The target is an Hpt domain-containing protein from the bacterium Xylella fastidiosa. Hpt domains typically pass phosphate groups along bacterial signalling chains. The binder is a nanobody, a small single-domain antibody fragment, and it sits mainly across the target's helices, where an oily patch lies beside charged residues. All structures and binding outcomes here come from computation; none was measured in a laboratory.

Target sequence: MFKGDAAKLVTQLQESVARQQANLLSQAADTLKSSSANVGALALSDAARRIESAAHSGDTKLADTMVALLFTEYERVKSAWGLKIAHRSSTE

Starting nanobody sequence: QVQLQESGGGLVQAGGSLRLSCAASGNIFSEYLMGWYRQAPGKEREFVAAITRGGNAGYADSVKGRFTISRDNAKNTVYLQMNSLKPEDTAVYYCASGPDDYWGQGTQVTVSS

Predicted structure:
Amino acid sequence: MFKGDAAKLVTQLQESVARQQANLLSQAADTLKSSSANVGALALSDAARRIESAAHSGDTKLADTMVALLFTEYERVKSAWGLKIAHRSSTE
Amino acid sequence: QVQLQESGGGLVQAGGSLRLSCAASGNIFSEYLMGWYRQAPGKEREFVAAITRGGNAGYADSVKGRFTISRDNAKNTVYLQMNSLKPEDTAVYYCASGPDDYWGQGTQVTVSS
Repeated sequence: MFKGDAAKLVTQLQESVARQQANLLSQAADTLKSSSANVGALALSDAARRIESAAHSGDTKLADTMVALLFTEYERVKSAWGLKIAHRSSTE
Repeated sequence: QVQLQESGGGLVQAGGSLRLSCAASGNIFSEYLMGWYRQAPGKEREFVAAITRGGNAGYADSVKGRFTISRDNAKNTVYLQMNSLKPEDTAVYYCASGPDDYWGQGTQVTVSS
């Protein structure tokens, strides 16, 4: 559940920054912040929190910087989830 | 729609350097986030690096400090400078565009000991 939802939220984040849609950016960031915290992905959650703050302030340069960091953390979590899912499923 | 063509791969000795290029077709370099992934035989595709339109970059831990991603928006080109190459860097390298994971055909990098 988190992995699929996170991928959609990261996609929404990138599109919202690219199209300068501050409200959509803030909404996606807030949801990703909460979802990430719920599964213990605290670095990803913190990156999402910072994007949410940048969206509220209208600081597009800060938002751009934070998207690069968020994407890196998302890829780290995705890799870790692949290992956990493969280990737990072992049959797949 | 973006069409991507990777180039610059080859055979290199461990410790050496290569620079990969990714040319986007046409004069449109429209994707906000561009990146590089790699896949070794029998392994899952692995994230390497990404860069925003504004030039902010992120890296996988395994390449941080050795690889540098950059982009030239005027030339519609993204680069990956790879230094201090190791045999475990051997893979097909793919340029990727946007959240849809659209990417090119790949360029082979082989690092010999």

Residues are numbered sequentially along each chain as shown. In the starting model, the binder's first loop places Tyr32 against the target's Val17, Ala18 and Asp64, with a hydrogen bond to Asp64, and Leu33 against the target's Gln14 and Phe71. From the second loop, Ala50 meets Phe71, while Thr52 and Asn56 hydrogen-bond to Asp64. In the framework, Tyr37 hydrogen-bonds to the target's Glu75, Phe47 covers Phe71 and Glu75, and Asp61 forms a salt bridge with Arg76. Pro99, in the third loop, rests on the target's Thr11. This is the first working design.

## Trial 1: Phe29 and Gly98

Are serine in place of Phe29 and leucine in place of Gly98, made together, favourable or unfavourable for binding? Favourable, by prediction, and the pair enters the working design. Residue 29, in the first loop, has no lasting contact with the target before or after. Gly98, in the third loop, only brushes the target's Gln14; Leu98 makes a backbone hydrogen bond to Gln14 and covers Phe71. An oily side chain plausibly suits that aromatic neighbour, though the two changes aren't separated here.

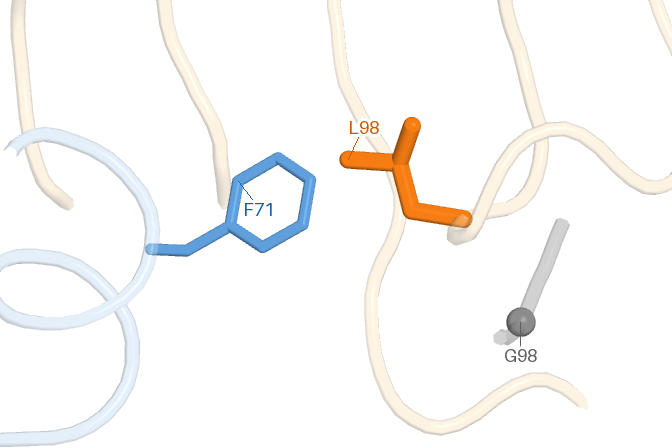
Leucine in place of Gly98, with the old side chain gray, the new one orange and the target's Phe71 blue. Here and below, any dashes link polar atoms that lie close in one sampled model; the text goes by what most predictions agree on, which may be fewer bonds.

## Trial 2: Leu33 and Pro99

Can you order isoleucine in place of Leu33 together with arginine in place of Pro99 without worrying about losing binding? No, binding is predicted to drop sharply, so the working design stays as it was. In the first loop, Ile33 keeps Leu33's contacts with the target's Gln14 and Phe71. In the third, Arg99 leaves Thr11 and Gln14 and only grazes Glu15. Their charges are opposite, but the model shows no salt bridge, so the arginine may gain little. Neither change can be blamed alone.

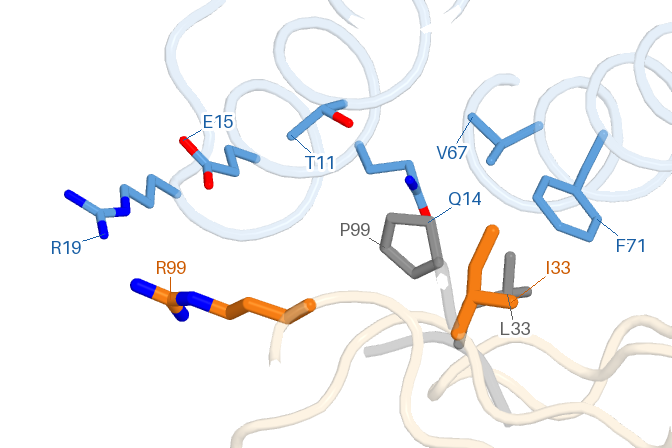
Isoleucine in place of Leu33 and arginine in place of Pro99, near the target's Gln14, Glu15 and Phe71.

## Trial 3: Ala50 and Leu98

Do glutamate in place of Ala50 and tryptophan in place of Leu98 make the binder bind the target better? No, it is predicted to bind far worse, and neither is kept. In the working design, Ala50 lies lightly against the target's Ala68 and Phe71, while Leu98 covers Phe71 and bonds to Gln14 through its backbone. The model finds no trustworthy arrangement for the new pair, so there are no new contacts to read. A negative charge beside oily residues is one likely problem, but the tryptophan may contribute too.

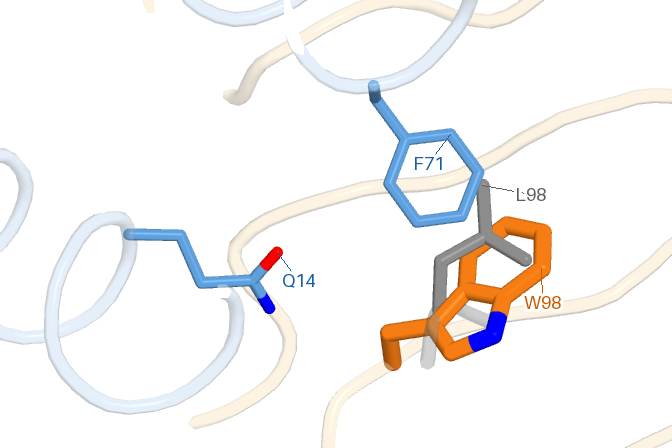
Tryptophan in place of Leu98, with the variant laid onto the earlier design's pose, near the target's Gln14 and Phe71.

## Trial 4: Tyr32

Does methionine in place of Tyr32 tend to improve or spoil binding to the target? It is predicted to spoil it, and the working design keeps its tyrosine. Tyr32 reaches the target's Gln14, Val17, Ala18, Asp64 and Val67, and hydrogen-bonds to Asp64. Met32 holds none of these contacts. Nearby residues make some new ones, including a hydrogen bond from the binder's Asn56 to the target's Thr65, but they don't appear to compensate. Methionine is oily, yet it lacks tyrosine's aromatic ring and hydroxyl, which probably matters here.

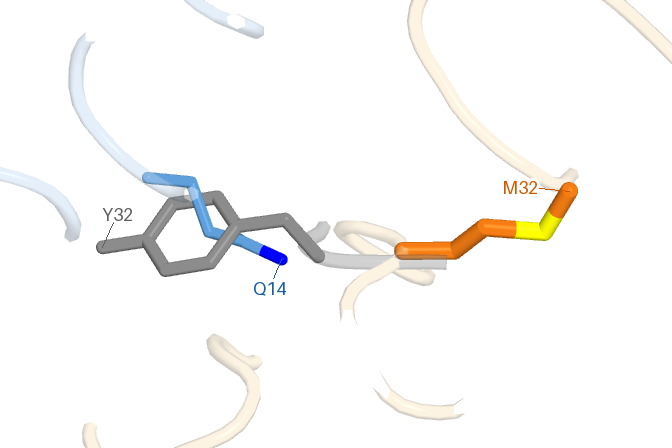
Methionine in place of Tyr32, with the old binder laid onto the new pose, near the target's Gln14.

## Trial 5: Gly54 and Ala57

Are valine in place of Gly54 and threonine in place of Ala57 favourable or unfavourable for binding? Strongly unfavourable, by prediction, so the working design is unchanged. Both positions lie in the second loop and touch the target only lightly, Gly54 at Asp64 and Ala57 at Ala68, and their replacements do the same. The difference is next door: the binder's Thr52 and Asn56 both lose their hydrogen bonds to Asp64. The added bulk may disturb the loop, though the pair doesn't show which change is responsible.

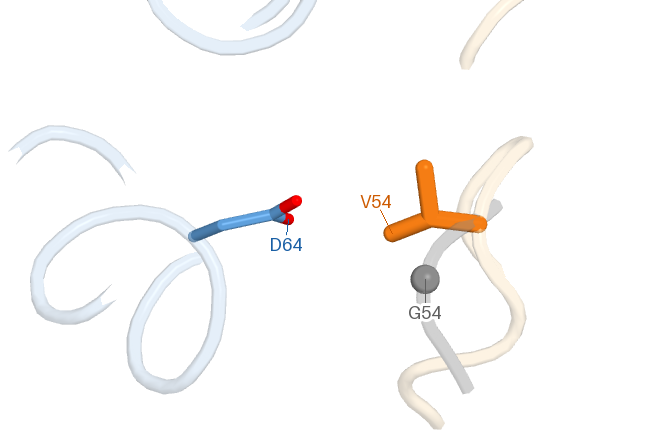
Valine in place of Gly54, near the target's Asp64.

## Trial 6: Tyr32 and Leu33

Could you order alanine in place of Tyr32 with phenylalanine in place of Leu33 and expect binding to hold? No, a large loss is predicted, and both changes are dropped. Tyr32 brings its broad contact and its hydrogen bond to the target's Asp64; Leu33 sits against Gln14 and Phe71. With both replaced, the model offers no reliable pose to compare. Alanine is too small to replace tyrosine's ring and hydroxyl, a likely part of the loss, but the effect of Phe33 can't be separated out.

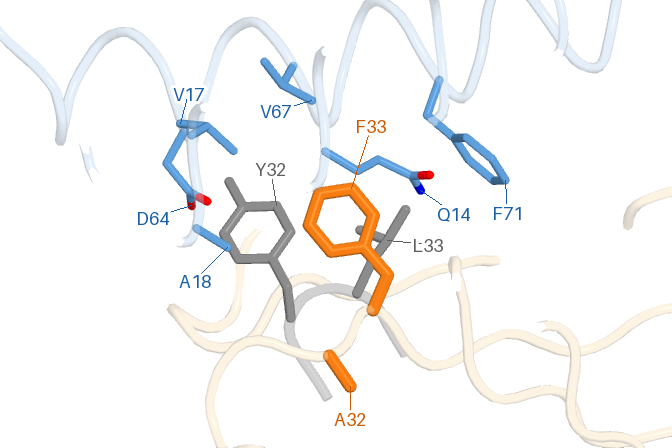
Alanine in place of Tyr32 and phenylalanine in place of Leu33, near the target's Gln14, Asp64 and Phe71.

## Trial 7: Pro99

Does isoleucine in place of Pro99, on its own, make the binder bind better? No, it is predicted to bind worse, and proline remains in the working design. Pro99 has only light contact with the target's Thr11 and Gln14. Ile99 presses more fully against both and adds Val10, while the binder's Tyr32 loses its packing against Asp64. More oily contact at one end doesn't bring a better prediction, and the contacts don't fully explain why.

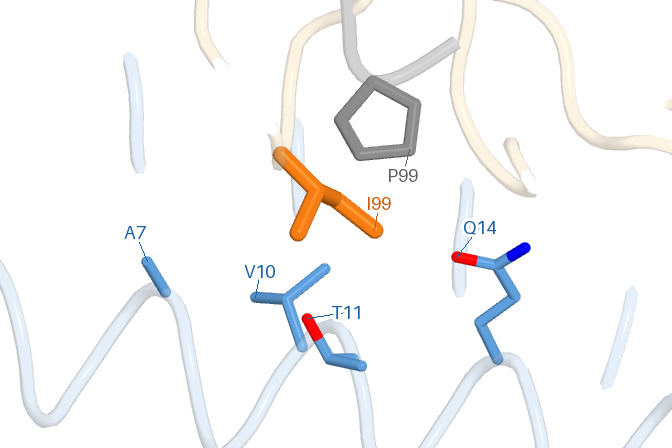
Isoleucine in place of Pro99, near the target's Val10, Thr11 and Gln14.

## Trial 8: Leu98 and Pro99

Would glycine in place of Leu98 and leucine in place of Pro99, which shift the oily side chain one position along, improve or spoil binding? They are predicted to spoil it, and the working design stands. Gly98 loses both the backbone hydrogen bond to the target's Gln14 and the cover over Phe71. Leu99 reaches Val10, Thr11 and Phe71 instead. Glycine has no side chain to cover Phe71, which may hurt, but the two effects are tangled.

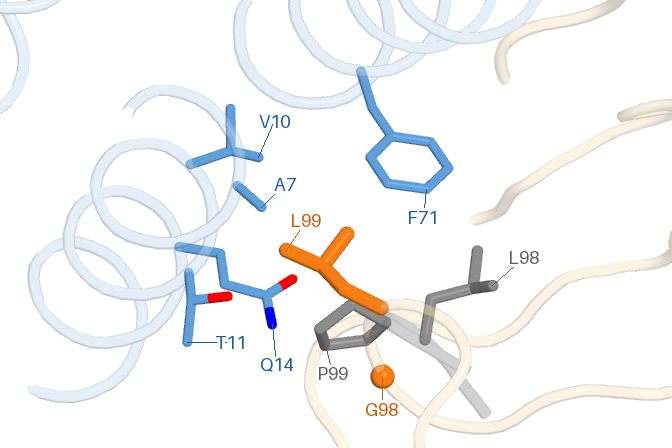
Glycine in place of Leu98 and leucine in place of Pro99, near the target's Val10, Thr11, Gln14 and Phe71.

## Trial 9: Asn56 and Pro99

Are valine in place of Asn56 and asparagine in place of Pro99 favourable or unfavourable? Very unfavourable, by prediction, and neither is carried forward. In the second loop, Asn56 hydrogen-bonds to the target's Asp64 and touches Thr65. Val56 leans on both and on Ala68, but can't make that bond with its oily side chain. Asn99 gains a hydrogen bond to Gln14. A nonpolar group beside the charged Asp64 is a plausible weakness, though the change at 99 may share the blame.

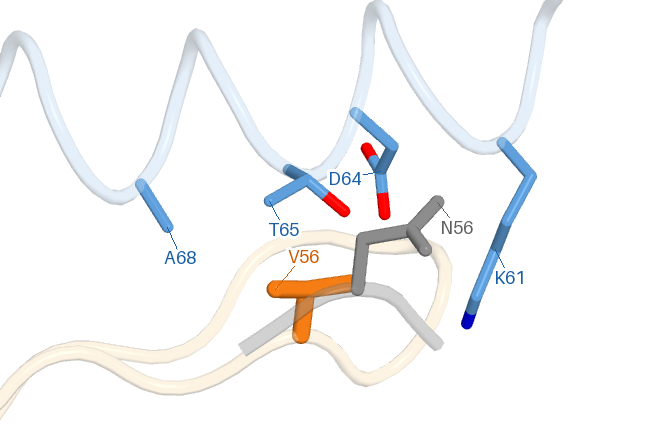
Valine in place of Asn56, near the target's Asp64, Thr65 and Ala68.

## Trial 10: Leu98 and Pro99 again

Can glycine in place of Leu98 be ordered safely if isoleucine in place of Pro99 comes with it? No, binding is predicted to drop, and the working design keeps Leu98 and Pro99. Gly98 merely brushes the target's Gln14, while Ile99 spreads over Val10, Thr11, Gln14 and Phe71. The binder's Ala50 and Thr52 also gain contacts, with Phe71 and Ala68. The list of contacts looks healthy, so it doesn't explain the poorer prediction.

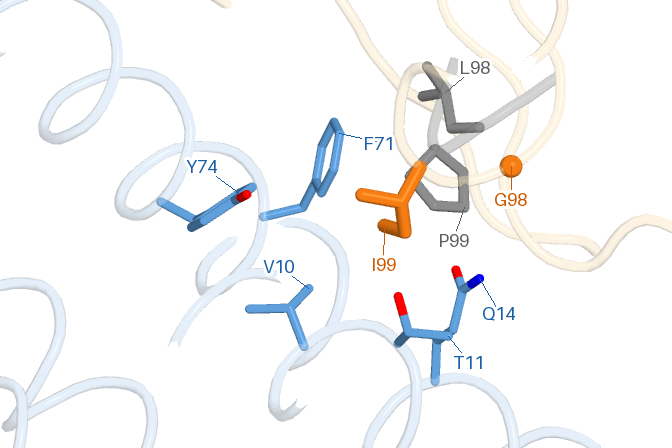
Glycine in place of Leu98 and isoleucine in place of Pro99, near the target's Val10, Thr11, Gln14 and Phe71.

## Trial 11: Asn56

If tyrosine serves well at position 32, does tyrosine in place of Asn56 help too? No, it is predicted to bind worse, so Asn56 stays in the working design. Tyr56 still lies against the target's Asp64 and Thr65, but the hydrogen bond to Asp64 is gone. The binder's Ala50 gains contact with Phe71. Tyrosine's bulky ring may be a poorer partner for a charged residue at this spot than a small polar group.

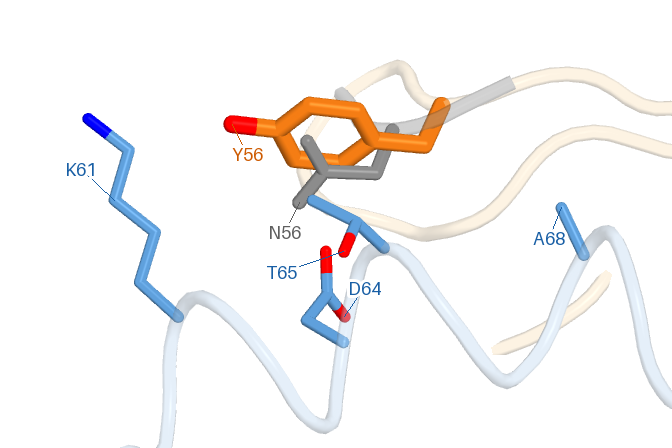
Tyrosine in place of Asn56, near the target's Asp64, Thr65 and Ala68.

## Trial 12: Ala50

Does histidine in place of Ala50 tend to improve or spoil binding? It is predicted to spoil it badly, and the working design keeps alanine. On paper His50 gains a lot: hydrogen bonds to the backbone of the target's Ala68 and to Thr72, plus contact with Phe71 and Thr72. But the binder's Phe47 loses its hold on Phe71 and Thr72, and Thr52 loses Val67. The larger side chain probably crowds out its neighbours.

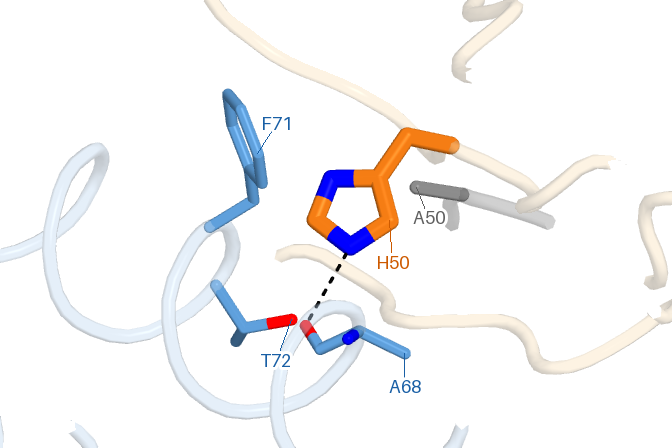
Histidine in place of Ala50, near the target's Ala68, Phe71 and Thr72.

## Trial 13: Tyr32 again

Is glycine in place of Tyr32 favourable or unfavourable for binding? Unfavourable, by prediction, and tyrosine stays. Gly32 has only a passing touch with the target's Gln14 in place of Tyr32's wide contact and its hydrogen bond to Asp64. The whole binder shifts, and Glu31, Ala50 and Thr52 pick up some contacts with the target. Having no side chain, glycine can supply neither the ring nor the hydroxyl, the likeliest reason for the loss.

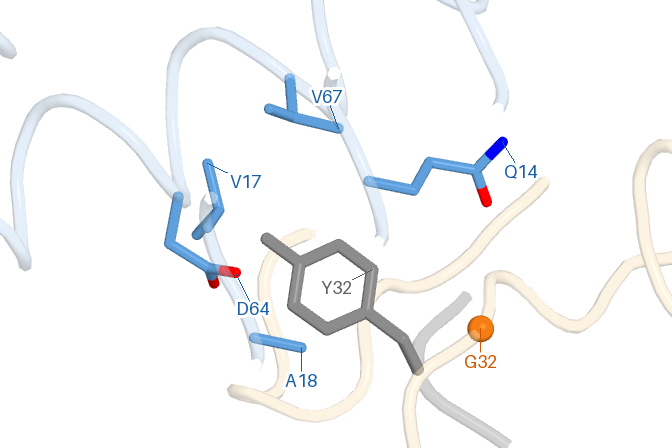
Glycine in place of Tyr32, near the target's Gln14, Val17, Ala18, Asp64 and Val67.

## Trial 14: Gly58

Can you order leucine in place of Gly58, near the target's oily Ala68, without losing binding? No, a large drop is predicted, and the working design is untouched. Gly58, in the second loop, lightly meets the target's Ala68 and Thr72. Leu58 settles firmly against Ala68 and Leu69, but the binder shifts: Tyr37 loses its hydrogen bond to Glu75, and Phe47 loses Phe71. The extra bulk probably forces that move.

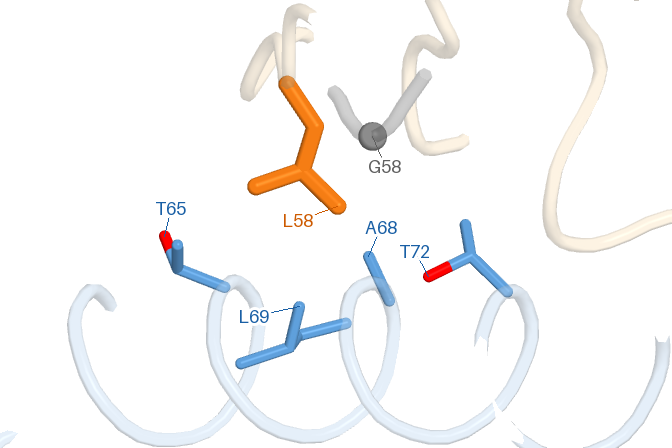
Leucine in place of Gly58, near the target's Thr65, Ala68, Leu69 and Thr72.

## Trial 15: Ile28

Does threonine in place of Ile28 make the binder bind the target better? Yes, binding is predicted to improve, and Thr28 joins the working design. Residue 28 is in the first loop and has no lasting contact with the target, before or after. The change swaps an oily side chain for a polar one, but the contacts don't explain the gain.

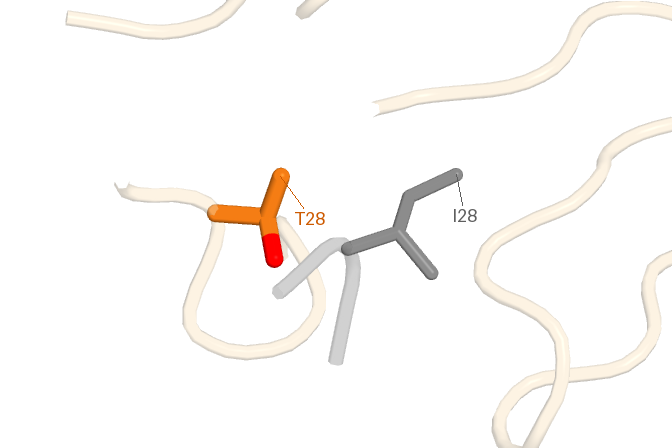
Threonine in place of Ile28, with the old binder laid onto the new pose and no target residue close enough to be drawn.

## Trial 16: Ala50 and Pro99

Do valine in place of Ala50 and methionine in place of Pro99 improve or spoil binding? They are predicted to spoil it, and the working design goes on without them. Val50 sits more firmly on the target's Phe71 than alanine does. Met99 gives up Thr11 but keeps Gln14 and adds Glu15 and Ala18. These contacts look adequate, so the reason stays unclear, and so does each change's share.

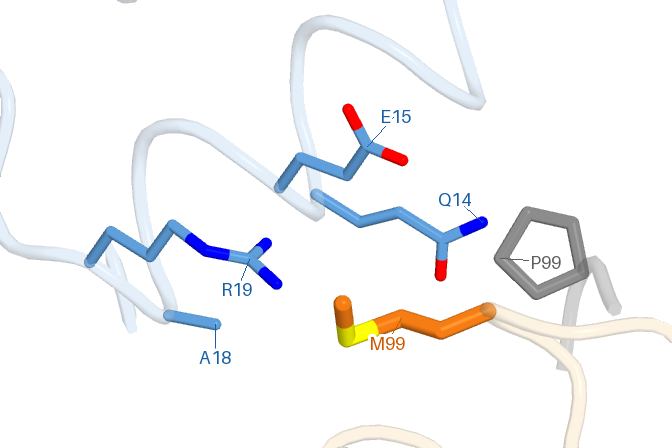
Methionine in place of Pro99, with the old binder laid onto the new pose, near the target's Gln14, Glu15 and Ala18.

## Trial 17: Asn56 and Asp100

Are histidine in place of Asn56 and glycine in place of Asp100 favourable or unfavourable together? Favourable, by prediction, and both enter the working design. His56 gives up the hydrogen bond to the target's Asp64 but lies against it and Thr65. Asp100, in the third loop, has no lasting contact; Gly100 just grazes the target's His87. Histidine can carry a positive charge, which may suit Asp64 in a way that valine and tyrosine can't. Still, the pair was never split.

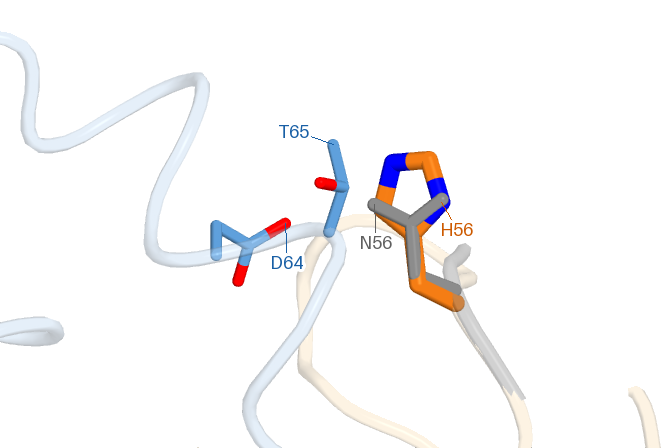
Histidine in place of Asn56, near the target's Asp64 and Thr65.

## Trial 18: Leu98 and Pro99 once more

Can glutamine in place of Leu98 and leucine in place of Pro99 be ordered without worry? No, binding is predicted to drop, and the working design keeps both original residues. Gln98 loses the backbone hydrogen bond to the target's Gln14 and the contact with Phe71. Leu99 takes up Val10, Thr11 and Phe71. A polar side chain is probably a weaker match for Phe71 than leucine, but both changes may matter.

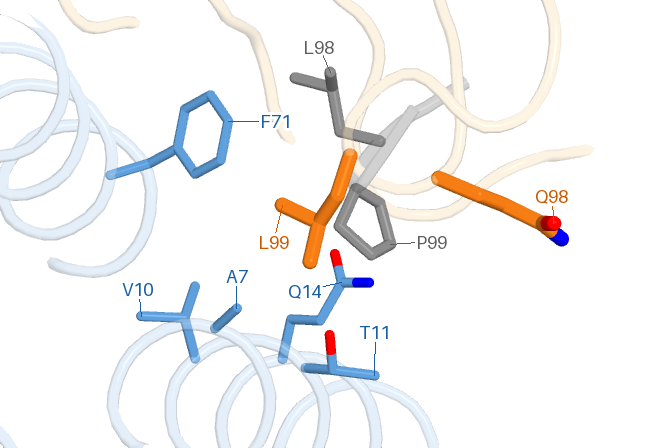
Glutamine in place of Leu98 and leucine in place of Pro99, near the target's Val10, Thr11, Gln14 and Phe71.

## What this target wants from a binder

The best design overall is the working design from trial 17, carrying Thr28, Ser29, His56, Leu98 and Gly100. It is predicted to bind far better than the starting nanobody.

Final nanobody sequence: QVQLQESGGGLVQAGGSLRLSCAASGNTSSEYLMGWYRQAPGKEREFVAAITRGGHAGYADSVKGRFTISRDNAKNTVYLQMNSLKPEDTAVYYCASLPGDYWGQGTQVTVSS

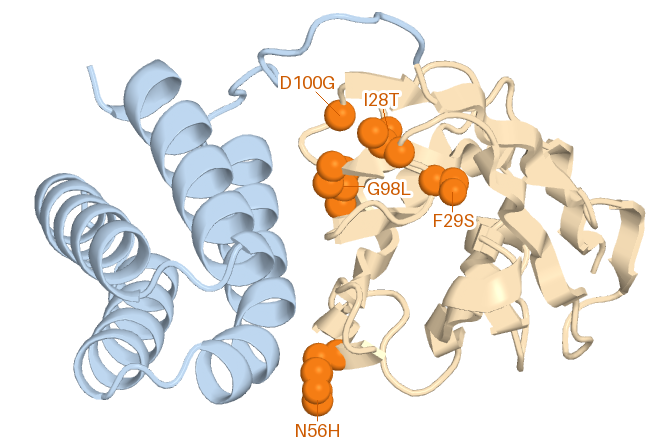
The whole final complex, with the target pale blue, the binder pale orange and the side chains that differ from the start shown as orange spheres.

The predictions favor an aromatic side chain with a hydroxyl at binder position 32, where tyrosine covers the target's Val17, Ala18 and Val67 and hydrogen-bonds to Asp64. Methionine and glycine each fare worse there alone, and alanine does so in a pair. Beside it, Leu33 rests on Gln14 and Phe71; isoleucine and phenylalanine were tried only in losing pairs, so the case for leucine is suggestive.

Near Asp64, position 56 seems to want a polar side chain, with histidine the most promising, though it arrived alongside Gly100. Thr52 adds a hydrogen bond to the same aspartate. Position 50 looks best small: histidine alone is costly, and glutamate and valine both appear in losing pairs. Bulk at Gly58 is also disfavored, and probably around Gly54 and Ala57.

In the third loop, an oily Leu98 over Phe71 is favored, though it was never tested alone. Pro99 is worth keeping: isoleucine alone is worse, and every pair that replaces the proline loses too. Tyr37, Phe47 and Asp61 meet the target's Glu75, Phe71 and Arg76 and were never varied, so keeping them is the cautious choice.

Above all, don't judge a change by its new contacts alone. Several losing changes gain contacts, while Thr28 is predicted to help without touching the target.